The chemical problem at this site is how to cover greasy side chains that lie among positive charges. The target is a DUF2267 domain-containing protein from Hyphomicrobiales, and its helices present tryptophan, methionine and valine beside arginines and a lysine, with a loop nearby. The binder is a nanobody. All structures here are computed, and all effects are judged at the modelled interface rather than measured.

Target sequence: MAQLRMFAEEAPPPPAATVDPERVRRKLAAFLAEVRESGAQGLSLERRRLIETVVPQMTRWLPKDEAERTRKAFSEALAA

Starting nanobody, the first running best: EVQLVESGGGLVQAGGSLRLSCVASGITISDNIMAWYRQPPGNERDWVATILGDKPDYADSVKGRFTVSRDNAKNTLYLQMNSLEPEDTATYYCWDFDTEIWGQGTLVTVSS

Folding the sequences together gives this model.
Amino acid sequence: MAQLRMFAEEAPPPPAATVDPERVRRKLAAFLAEVRESGAQGLSLERRRLIETVVPQMTRWLPKDEAERTRKAFSEALAA
Amino acid sequence: EVQLVESGGGLVQAGGSLRLSCVASGITISDNIMAWYRQPPGNERDWVATILGDKPDYADSVKGRFTVSRDNAKNTLYLQMNSLEPEDTATYYCWDFDTEIWGQGTLVTVSS
């Protein structure tokens, strides 16, 4: 039923600005490691607020299941 | 040294439009993950919009009214704000994900 254009299936000029979720993943992992090493009470108030402000929106760029796991990990680390 | 400088804020009537600019220096923003946040008077900073590569994302409260974009040739991030409401009154900040740098902010006041 659906027809594919032969030339449309190629992506001949790959987008140079395609964002790699791995960049987001690496940064979130670094934030999480920081929270775990410092403990929630070892972070300055300003550092804690930054992490709490930016993490929820940054997880939106990850696959859905990974985003949920990541948000849960942050919630647990910040409650500890 | 990395620096972000916001501009374009001002006083506008409800229903009006403004375009904010964030000029970056010390970094090239073409591949960066960049965002707009806003801080209403007496409140915490709230997320507004993010651009990641060429993909935008928006808070529900601004979706359909605001558009984030960037001009790589001018190393500038934009926020086009349409159909402004008094609840949009805030200082708007540009933020760079990789460097974790904030700009100094630009004040937007929307009068009813």
């Amino acid at each position: 039923m659906a027809q594919l254009r032969m030339f449309a299936e190629e992506a001949p000029p790959p987008p140079a600005a395609t964002v790699d979720p791995e960049r987001v993943r690496r940064k979130l992992a670094a934030f999480l490691a920081e929270v775990r090493e410092s403990g929630a009470q070892g972070l300055s108030l300003e550092r804690r607020r930054l992490i709490e402000t930016v993490v929820p929106q940054m997880t939106r760029w990850l696959p859905k299941d990974e985003a949920e796991r990541t948000r849960k990990a942050f919630s647990e680390a910040l409650a500890a | 040294e990395v620096q972000l400088v916001e501009s374009g804020g001002g006083l506008v009537q409800a229903g009006g439009s403004l375009r904010l600019s964030c000029v970056a220096s010390g970094i090239t923003i073409s591949d960066n993950i960049m965002a707009w946040y806003r801080q209403p008077p007496g409140n915490e900073r709230d997320w507004v919009a993010t651009i990641l590569g060429d993909k935008p994302d928006y808070a529900d409260s601004v979706k359909g009214r605001f558009t984030v974009s960037r001009d790589n040739a001018k190393n500038t991030l934009y926020l086009q704000m349409n159909s402004l409401e008094p609840e949009d009154t805030a200082t708007y900040y540009c933020w760079d994900f990789d460097t974790e740098i904030w700009g100094q902010g630009t004040l937007v006041t929307v009068s009813s």

Numbering is sequential along each chain, with no antibody scheme applied. Changes are always in the binder.

## Variant 1: I33V/L52T/D98E

I33 in CDR1 rests on target M58, L52 in CDR2 on target V19 and W61, and D98 in CDR3 pairs with target R23. The predicted effect is strongly negative, and no reliable complex emerges. Shrinking two hydrophobic side chains may cost packing, though the longer acid could also contribute.

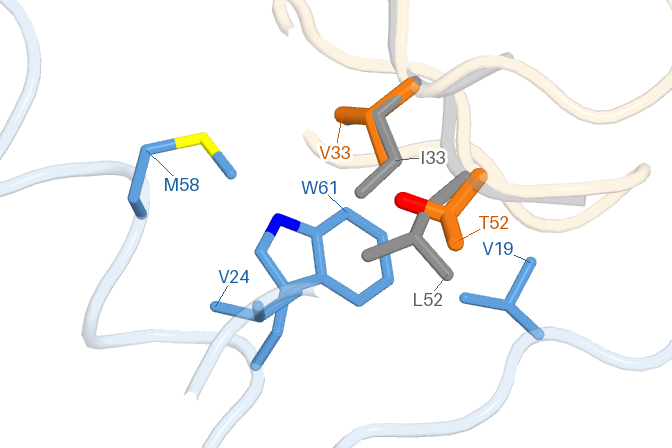
L52T and I33V overlaid on the earlier pose near target V19, M58 and W61, with old side chains gray, new ones orange and target residues blue. In every panel, a dashed line is a polar contact in that particular model; only those that persist from model to model count as bonds in the text.

## Variant 2: T50V/D54S/Y58H

In CDR2, T50 hydrogen-bonds to target Q57 and touches W61, D54 has no steady partner, and Y58 grazes target R60. Predicted binding is greatly reduced, with the placement uncertain. Valine lacks threonine's hydroxyl, so losing the Q57 bond is one plausible cause.

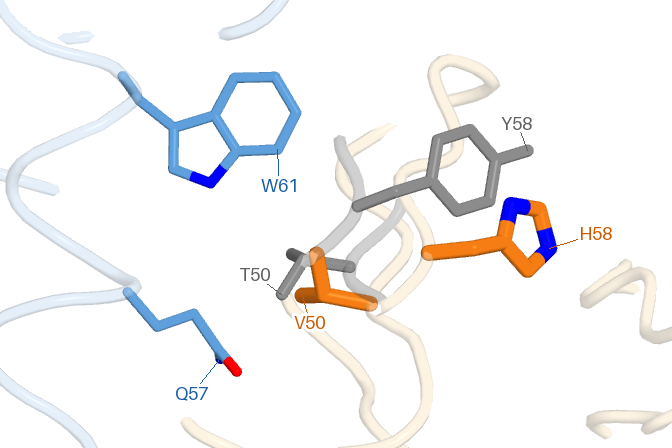
T50V and Y58H with target Q57 and W61.

## Variant 3: L52R/G53A/D57N

L52 covers target V19 and W61, G53 brushes V19, and D57 lies against W61 while salt-bridging target R60. The variant comes out behind in the prediction and lacks a dependable pose. Adding a positive charge and removing a negative one probably suits this basic surface poorly.

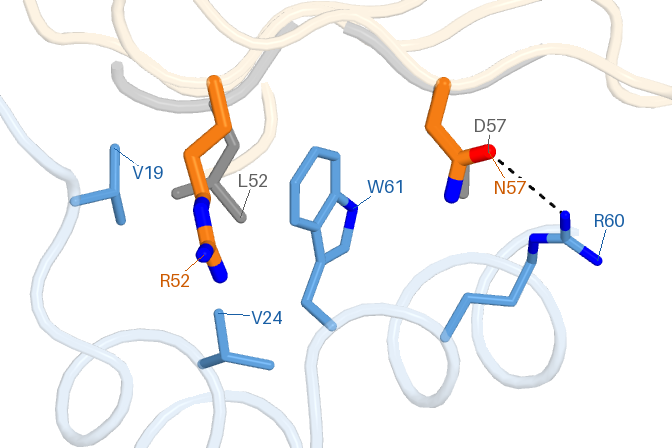
L52R and D57N with target V19, R60 and W61.

## Variant 4: T50Q/L52I/G53Q

T50 bonds to target Q57, L52 meets target V19 and W61, and G53 hardly reaches V19. Predicted binding is improved, making this the running best. Q50 hydrogen-bonds to both the Q57 backbone and W61, I52 keeps leucine's partners, and Q53 skims target T18. Glutamine's longer reach at 50 is the likeliest help, though it is not tested alone.

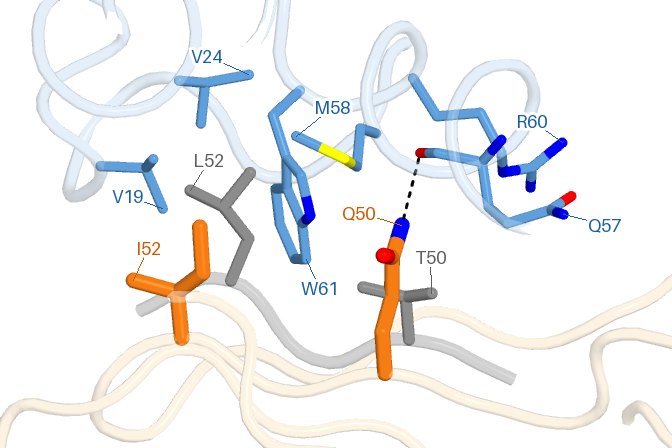
T50Q and L52I with target V19, Q57 and W61.

## Variant 5: D57E/F97L/D98G

D57 and D98 pair with target R60 and R23 respectively, while F97 in CDR3 leans on target K27 and M58. The variant falls far behind in the prediction, with no trustworthy pose. Glycine removes a charge and loosens the loop, which may matter more than the other changes.

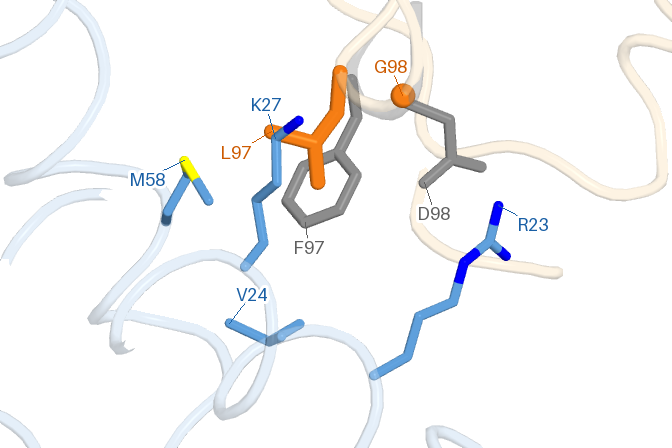
F97L and D98G overlaid on the earlier pose near target R23, K27 and M58.

## Variant 6: N32H/I52M/K55R

N32 grazes target R23, I52 sits on target V19 and W61, and K55 lies along target P15, T18 and V19. The predicted effect is positive, and the running best takes all three changes. H32 remains peripheral, M52 keeps the same partners, and R55 meets P15 and W61. Arginine's flat end may pack well against the tryptophan.

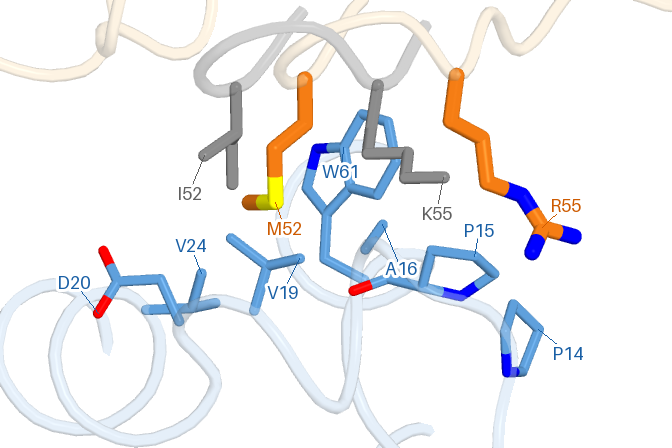
K55R and I52M with target P15, V19 and W61.

## Variant 7: I51V/D57E/F97W

I51 only brushes target W61, D57 pairs with target R60, and F97 fits against target V24, K27 and M58. Predicted binding is sharply reduced. V51 and E57 keep the old contacts, but W97 retains only M58, and binder D98 loses a backbone hydrogen bond to K27. The larger ring seems a poor fit.

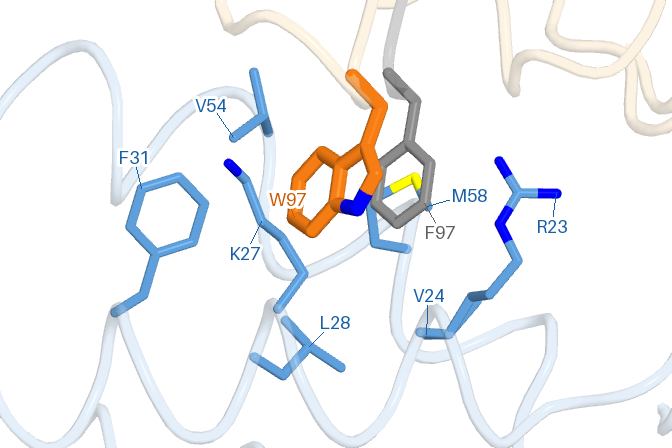
F97W with target V24, K27 and M58.

## Variant 8: I33M/R55L/D57E

I33 now barely reaches target V24 and W61, R55 rests on target P15 and W61, and D57 contacts target R60 and W61. This combination comes out behind in the prediction. M33 gains packing on target R23, V24, K27 and W61, but L55 and E57 both leave W61, and binder Q50 loses its bond to it. Those losses may outweigh the gain.

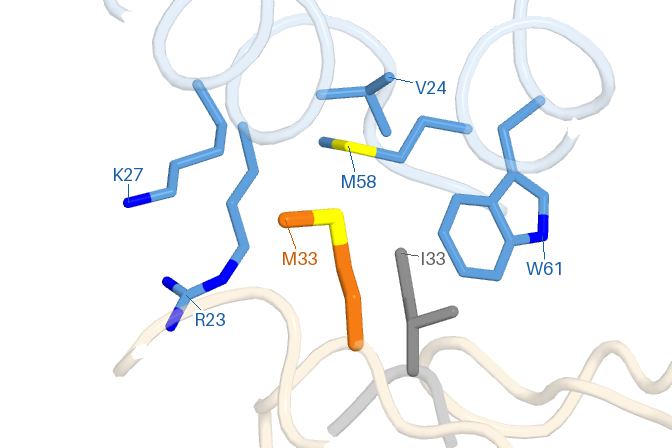
I33M with target R23, V24, K27 and W61.

## Variant 9: T28I/Q50T/Q53G

T28 has no steady contact, Q50 bonds to target Q57 and W61, and Q53 skims target V19. The predicted effect is negative. I28 and G53 make little or no contact, while T50 bonds to Q57 but no longer to W61, which supports a role for glutamine's reach.

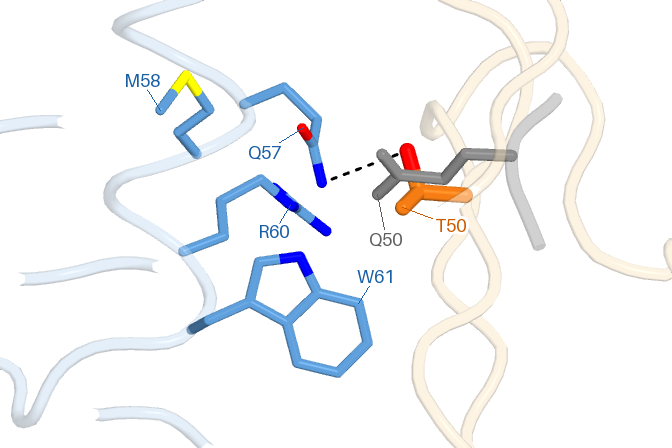
Q50T with target Q57 and W61.

## Variant 10: D31Y/Q50V/R55N

The backbone of D31 bonds to target R23, Q50 links target Q57 and W61, and R55 touches target P15 and W61. Predicted binding is much reduced, and the model settles on no clear arrangement. Valine again cannot supply side-chain hydrogen bonds at 50, though the other changes may share the cost.

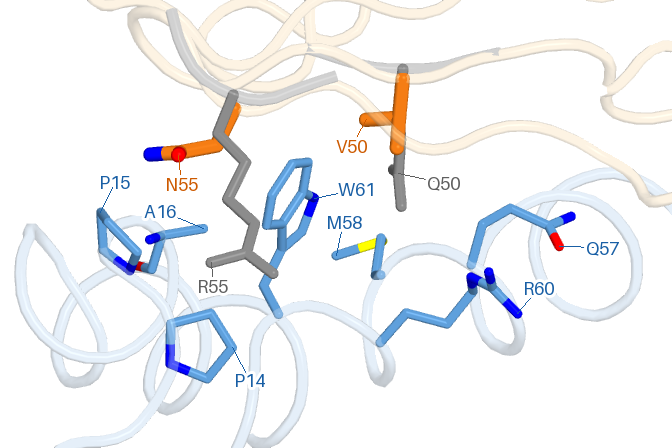
Q50V and R55N overlaid on the earlier pose near target P15, Q57 and W61.

## Variant 11: Q50L/W95K/D98A

Q50 bonds to target Q57 and W61, W95 in CDR3 covers target V54, and D98 engages target R23 and K27. The predicted effect is heavily negative. The nanobody docks differently, with L50 on target F7, A98 on Q57, and K95 paired with target E9 but close to the like-charged K27. Removing three anchors together probably undoes the original pose.

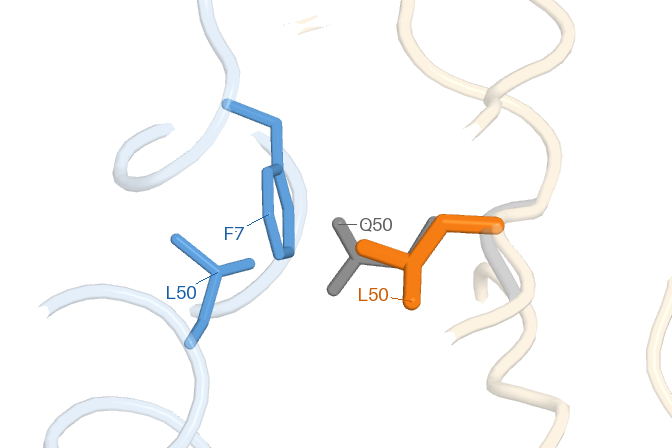
Q50L with target F7 and L50, the old binder overlaid on the new pose.

## Variant 12: I51V/R55M/E100Y

I51 grazes target W61, R55 contacts target P15 and W61, and E100 in CDR3 salt-bridges target K27 and R47 while touching F31. The variant lands far behind in the prediction. V51 stays marginal and M55 finds target P14, V19 and W61, but Y100 keeps only F31. The lost salt bridges are the likely reason.

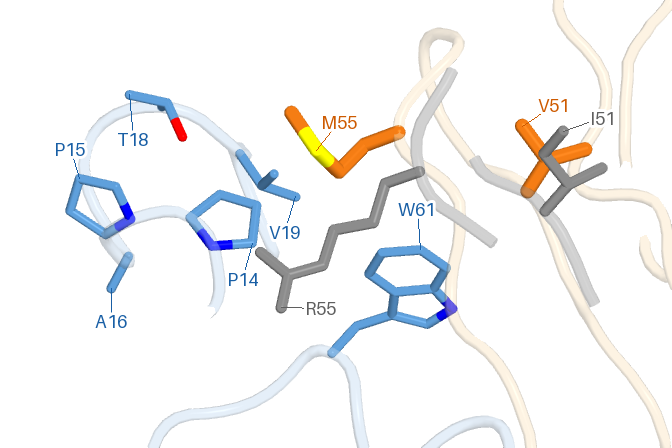
R55M and I51V with target P14, V19 and W61.

## Variant 13: R55K/D57E/W95F

R55 lies on target P15 and W61, D57 pairs with target R60, and W95 meets target V54. Predicted binding is reduced. K55 trades P15 for V19, E57 keeps the salt bridge, and F95 touches target L50 and V54. The changes look conservative, but binder Q50 again loses its W61 bond, a possible explanation.

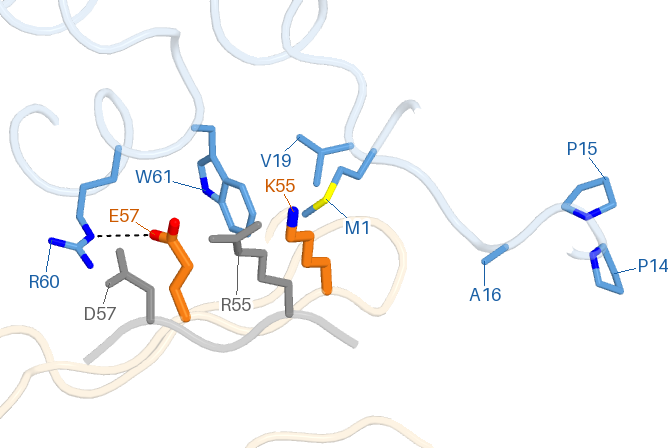
R55K and D57E with target P15, V19, R60 and W61.

## Variant 14: I51L/M52K/D98V

I51 brushes target W61, M52 covers target V19 and W61, and D98 holds target R23 and K27. The predicted effect is strongly negative, leaving the pose unresolved. Putting lysine on a greasy patch and removing the acid beside R23 could each be responsible.

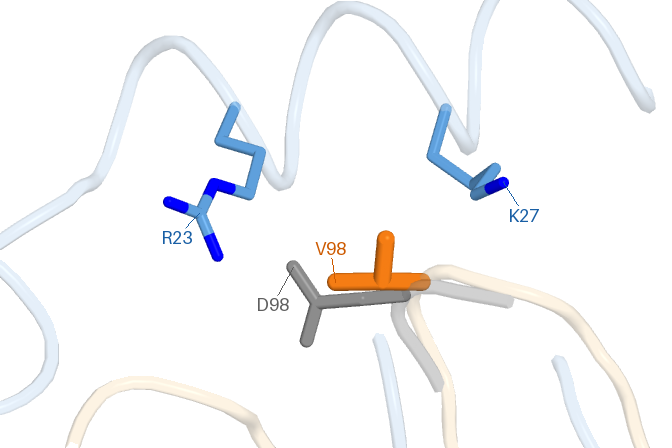
D98V overlaid on the earlier pose near target R23 and K27.

## Variant 15: M34I/M52I/F97L

M34 has no steady partner, M52 rests on target V19 and W61, and F97 on target V24, K27 and M58. The variant comes out ahead in the prediction and becomes the running best. The pose shifts: I52 meets target R60 and W61, L97 keeps K27 and M58, and I34 makes no steady contact. Binder I33 gains V19, while binder A35 and Y37 gain contacts with target Q57. This reseating may explain the benefit, and it shows that F97L can be accommodated despite variant 5.

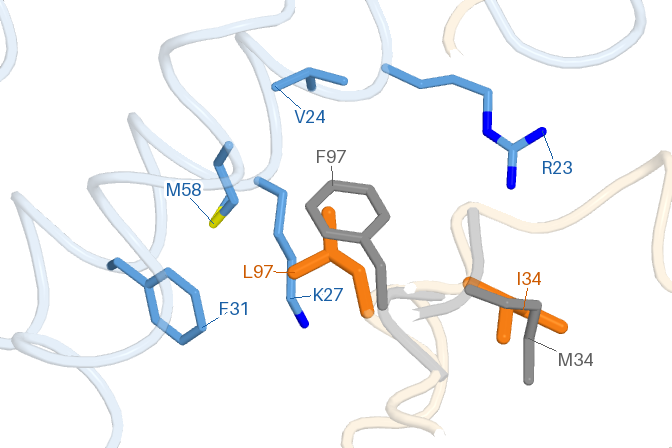
F97L and M34I with target V24, K27 and M58.

## Variant 16: Q50T/Q53G/L97F

Q50 bonds to target Q57 and W61, Q53 now bonds to the backbone of target V19, and L97 touches target K27 and M58. Predicted binding is greatly reduced. F97 spreads across a broad patch including target V24, L28 and F31, but T50 barely reaches Q57 and G53 loses contact. Extra packing apparently cannot replace the glutamines' hydrogen bonds.

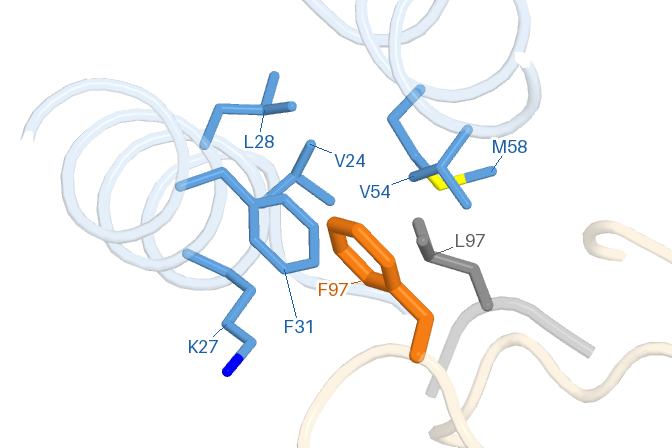
L97F with target V24, K27, L28, F31, V54 and M58.

## Variant 17: S30T/D57E/L97M

S30 in CDR1 makes a backbone hydrogen bond with target T18, D57 pairs with target R60, and L97 meets target K27 and M58. The predicted effect is negative. M97 adds target V24 and E57 keeps the salt bridge, but T30 loses the T18 bond and binder Q50 its W61 bond. Again, polar losses may outweigh added packing.

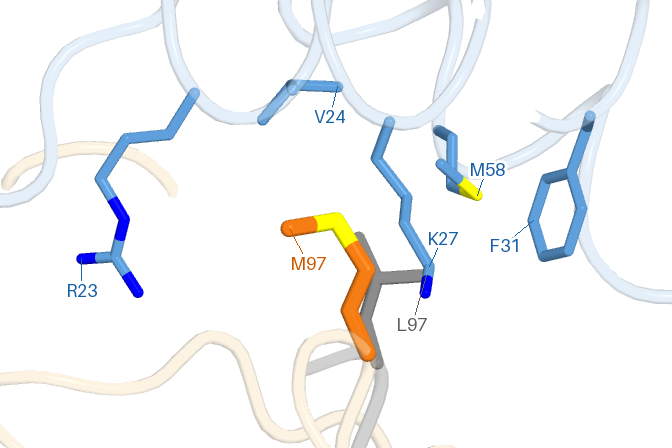
L97M with target V24, K27 and M58.

## Variant 18: S30H/I51V/Q53S

S30 and Q53 bond to the target loop at T18 and V19, and I51 grazes target W61. This variant ends far behind in the prediction. H30 and S53 only skim the target, V51 loses contact, and binder Q50 no longer bonds to W61. Releasing the loop probably contributes.

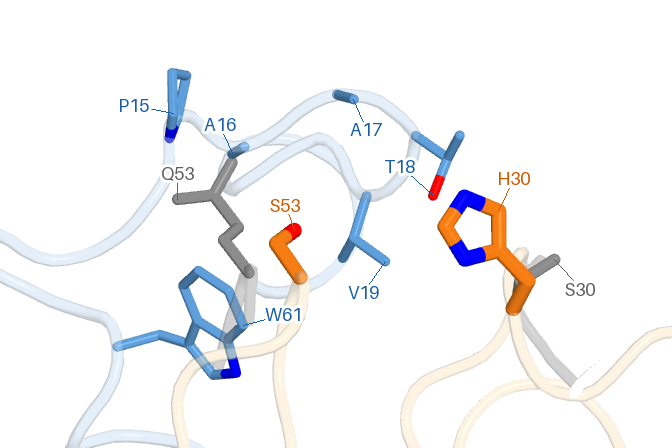
Q53S and S30H with target T18, V19 and W61, the old binder overlaid on the new pose.

## Variant 19: A35R/Y58W/E100D

A35 sits against target Q57, Y58 makes a backbone hydrogen bond with target R60, and E100 bridges target K27 and R47. Predicted binding is sharply reduced. In a different pose, R35 lies near the like-charged R47, W58 has no steady partner, and D100 pairs with target R23. Arginine may be too bulky for alanine's place, and aspartate too short for glutamate's.

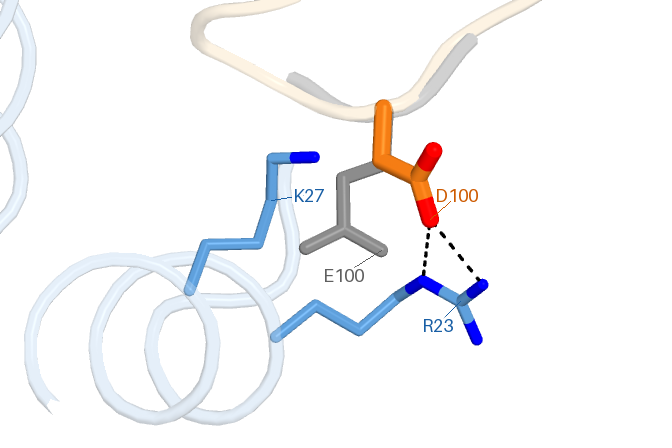
E100D with target R23 and K27, the old binder overlaid on the new pose.

## What the target wants

Variant 15 is the best design overall, far ahead of the start in the prediction and with a confidently modelled interface. It carries N32H/M34I/T50Q/L52I/G53Q/K55R/F97L.

Final sequence: EVQLVESGGGLVQAGGSLRLSCVASGITISDHIIAWYRQPPGNERDWVAQIIQDRPDYADSVKGRFTVSRDNAKNTLYLQMNSLEPEDTATYYCWDLDTEIWGQGTLVTVSS

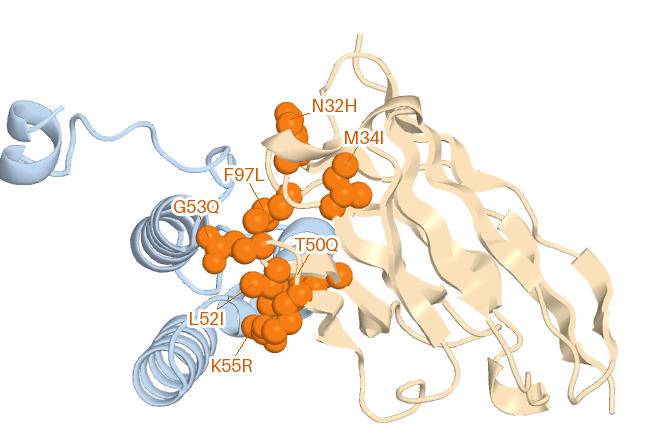
The final complex, with the target pale blue, the binder pale orange and side chains differing from the start as orange spheres.

Since changes always come in groups, single-position preferences are inferences. The predictions favor glutamine at binder position 50, hydrogen-bonding to target Q57 and W61, with binder Q53 and S30 holding the target loop. They favor acids facing the positive charges: binder D57 to target R60, D98 to R23, and E100 to K27 and R47. Length may matter too, as every variant swapping aspartate and glutamate falls behind.

For packing, the predictions favor isoleucine or methionine at binder 52 against target W61, and leucine or phenylalanine at 97 against target K27 and M58, with leucine in the final pose. Binder I33 covers target V19 and W61, W95 covers target L50 and V54, and a small A35 sits beside target Q57. Framework residues Y37, W47 and W102 complete the interface but are never varied.

The predictions argue against a nonpolar residue at 50, a positive charge at 35, 52 or 95, tryptophan at 97, removal of the paired acids, and extra packing gained at the expense of hydrogen bonds.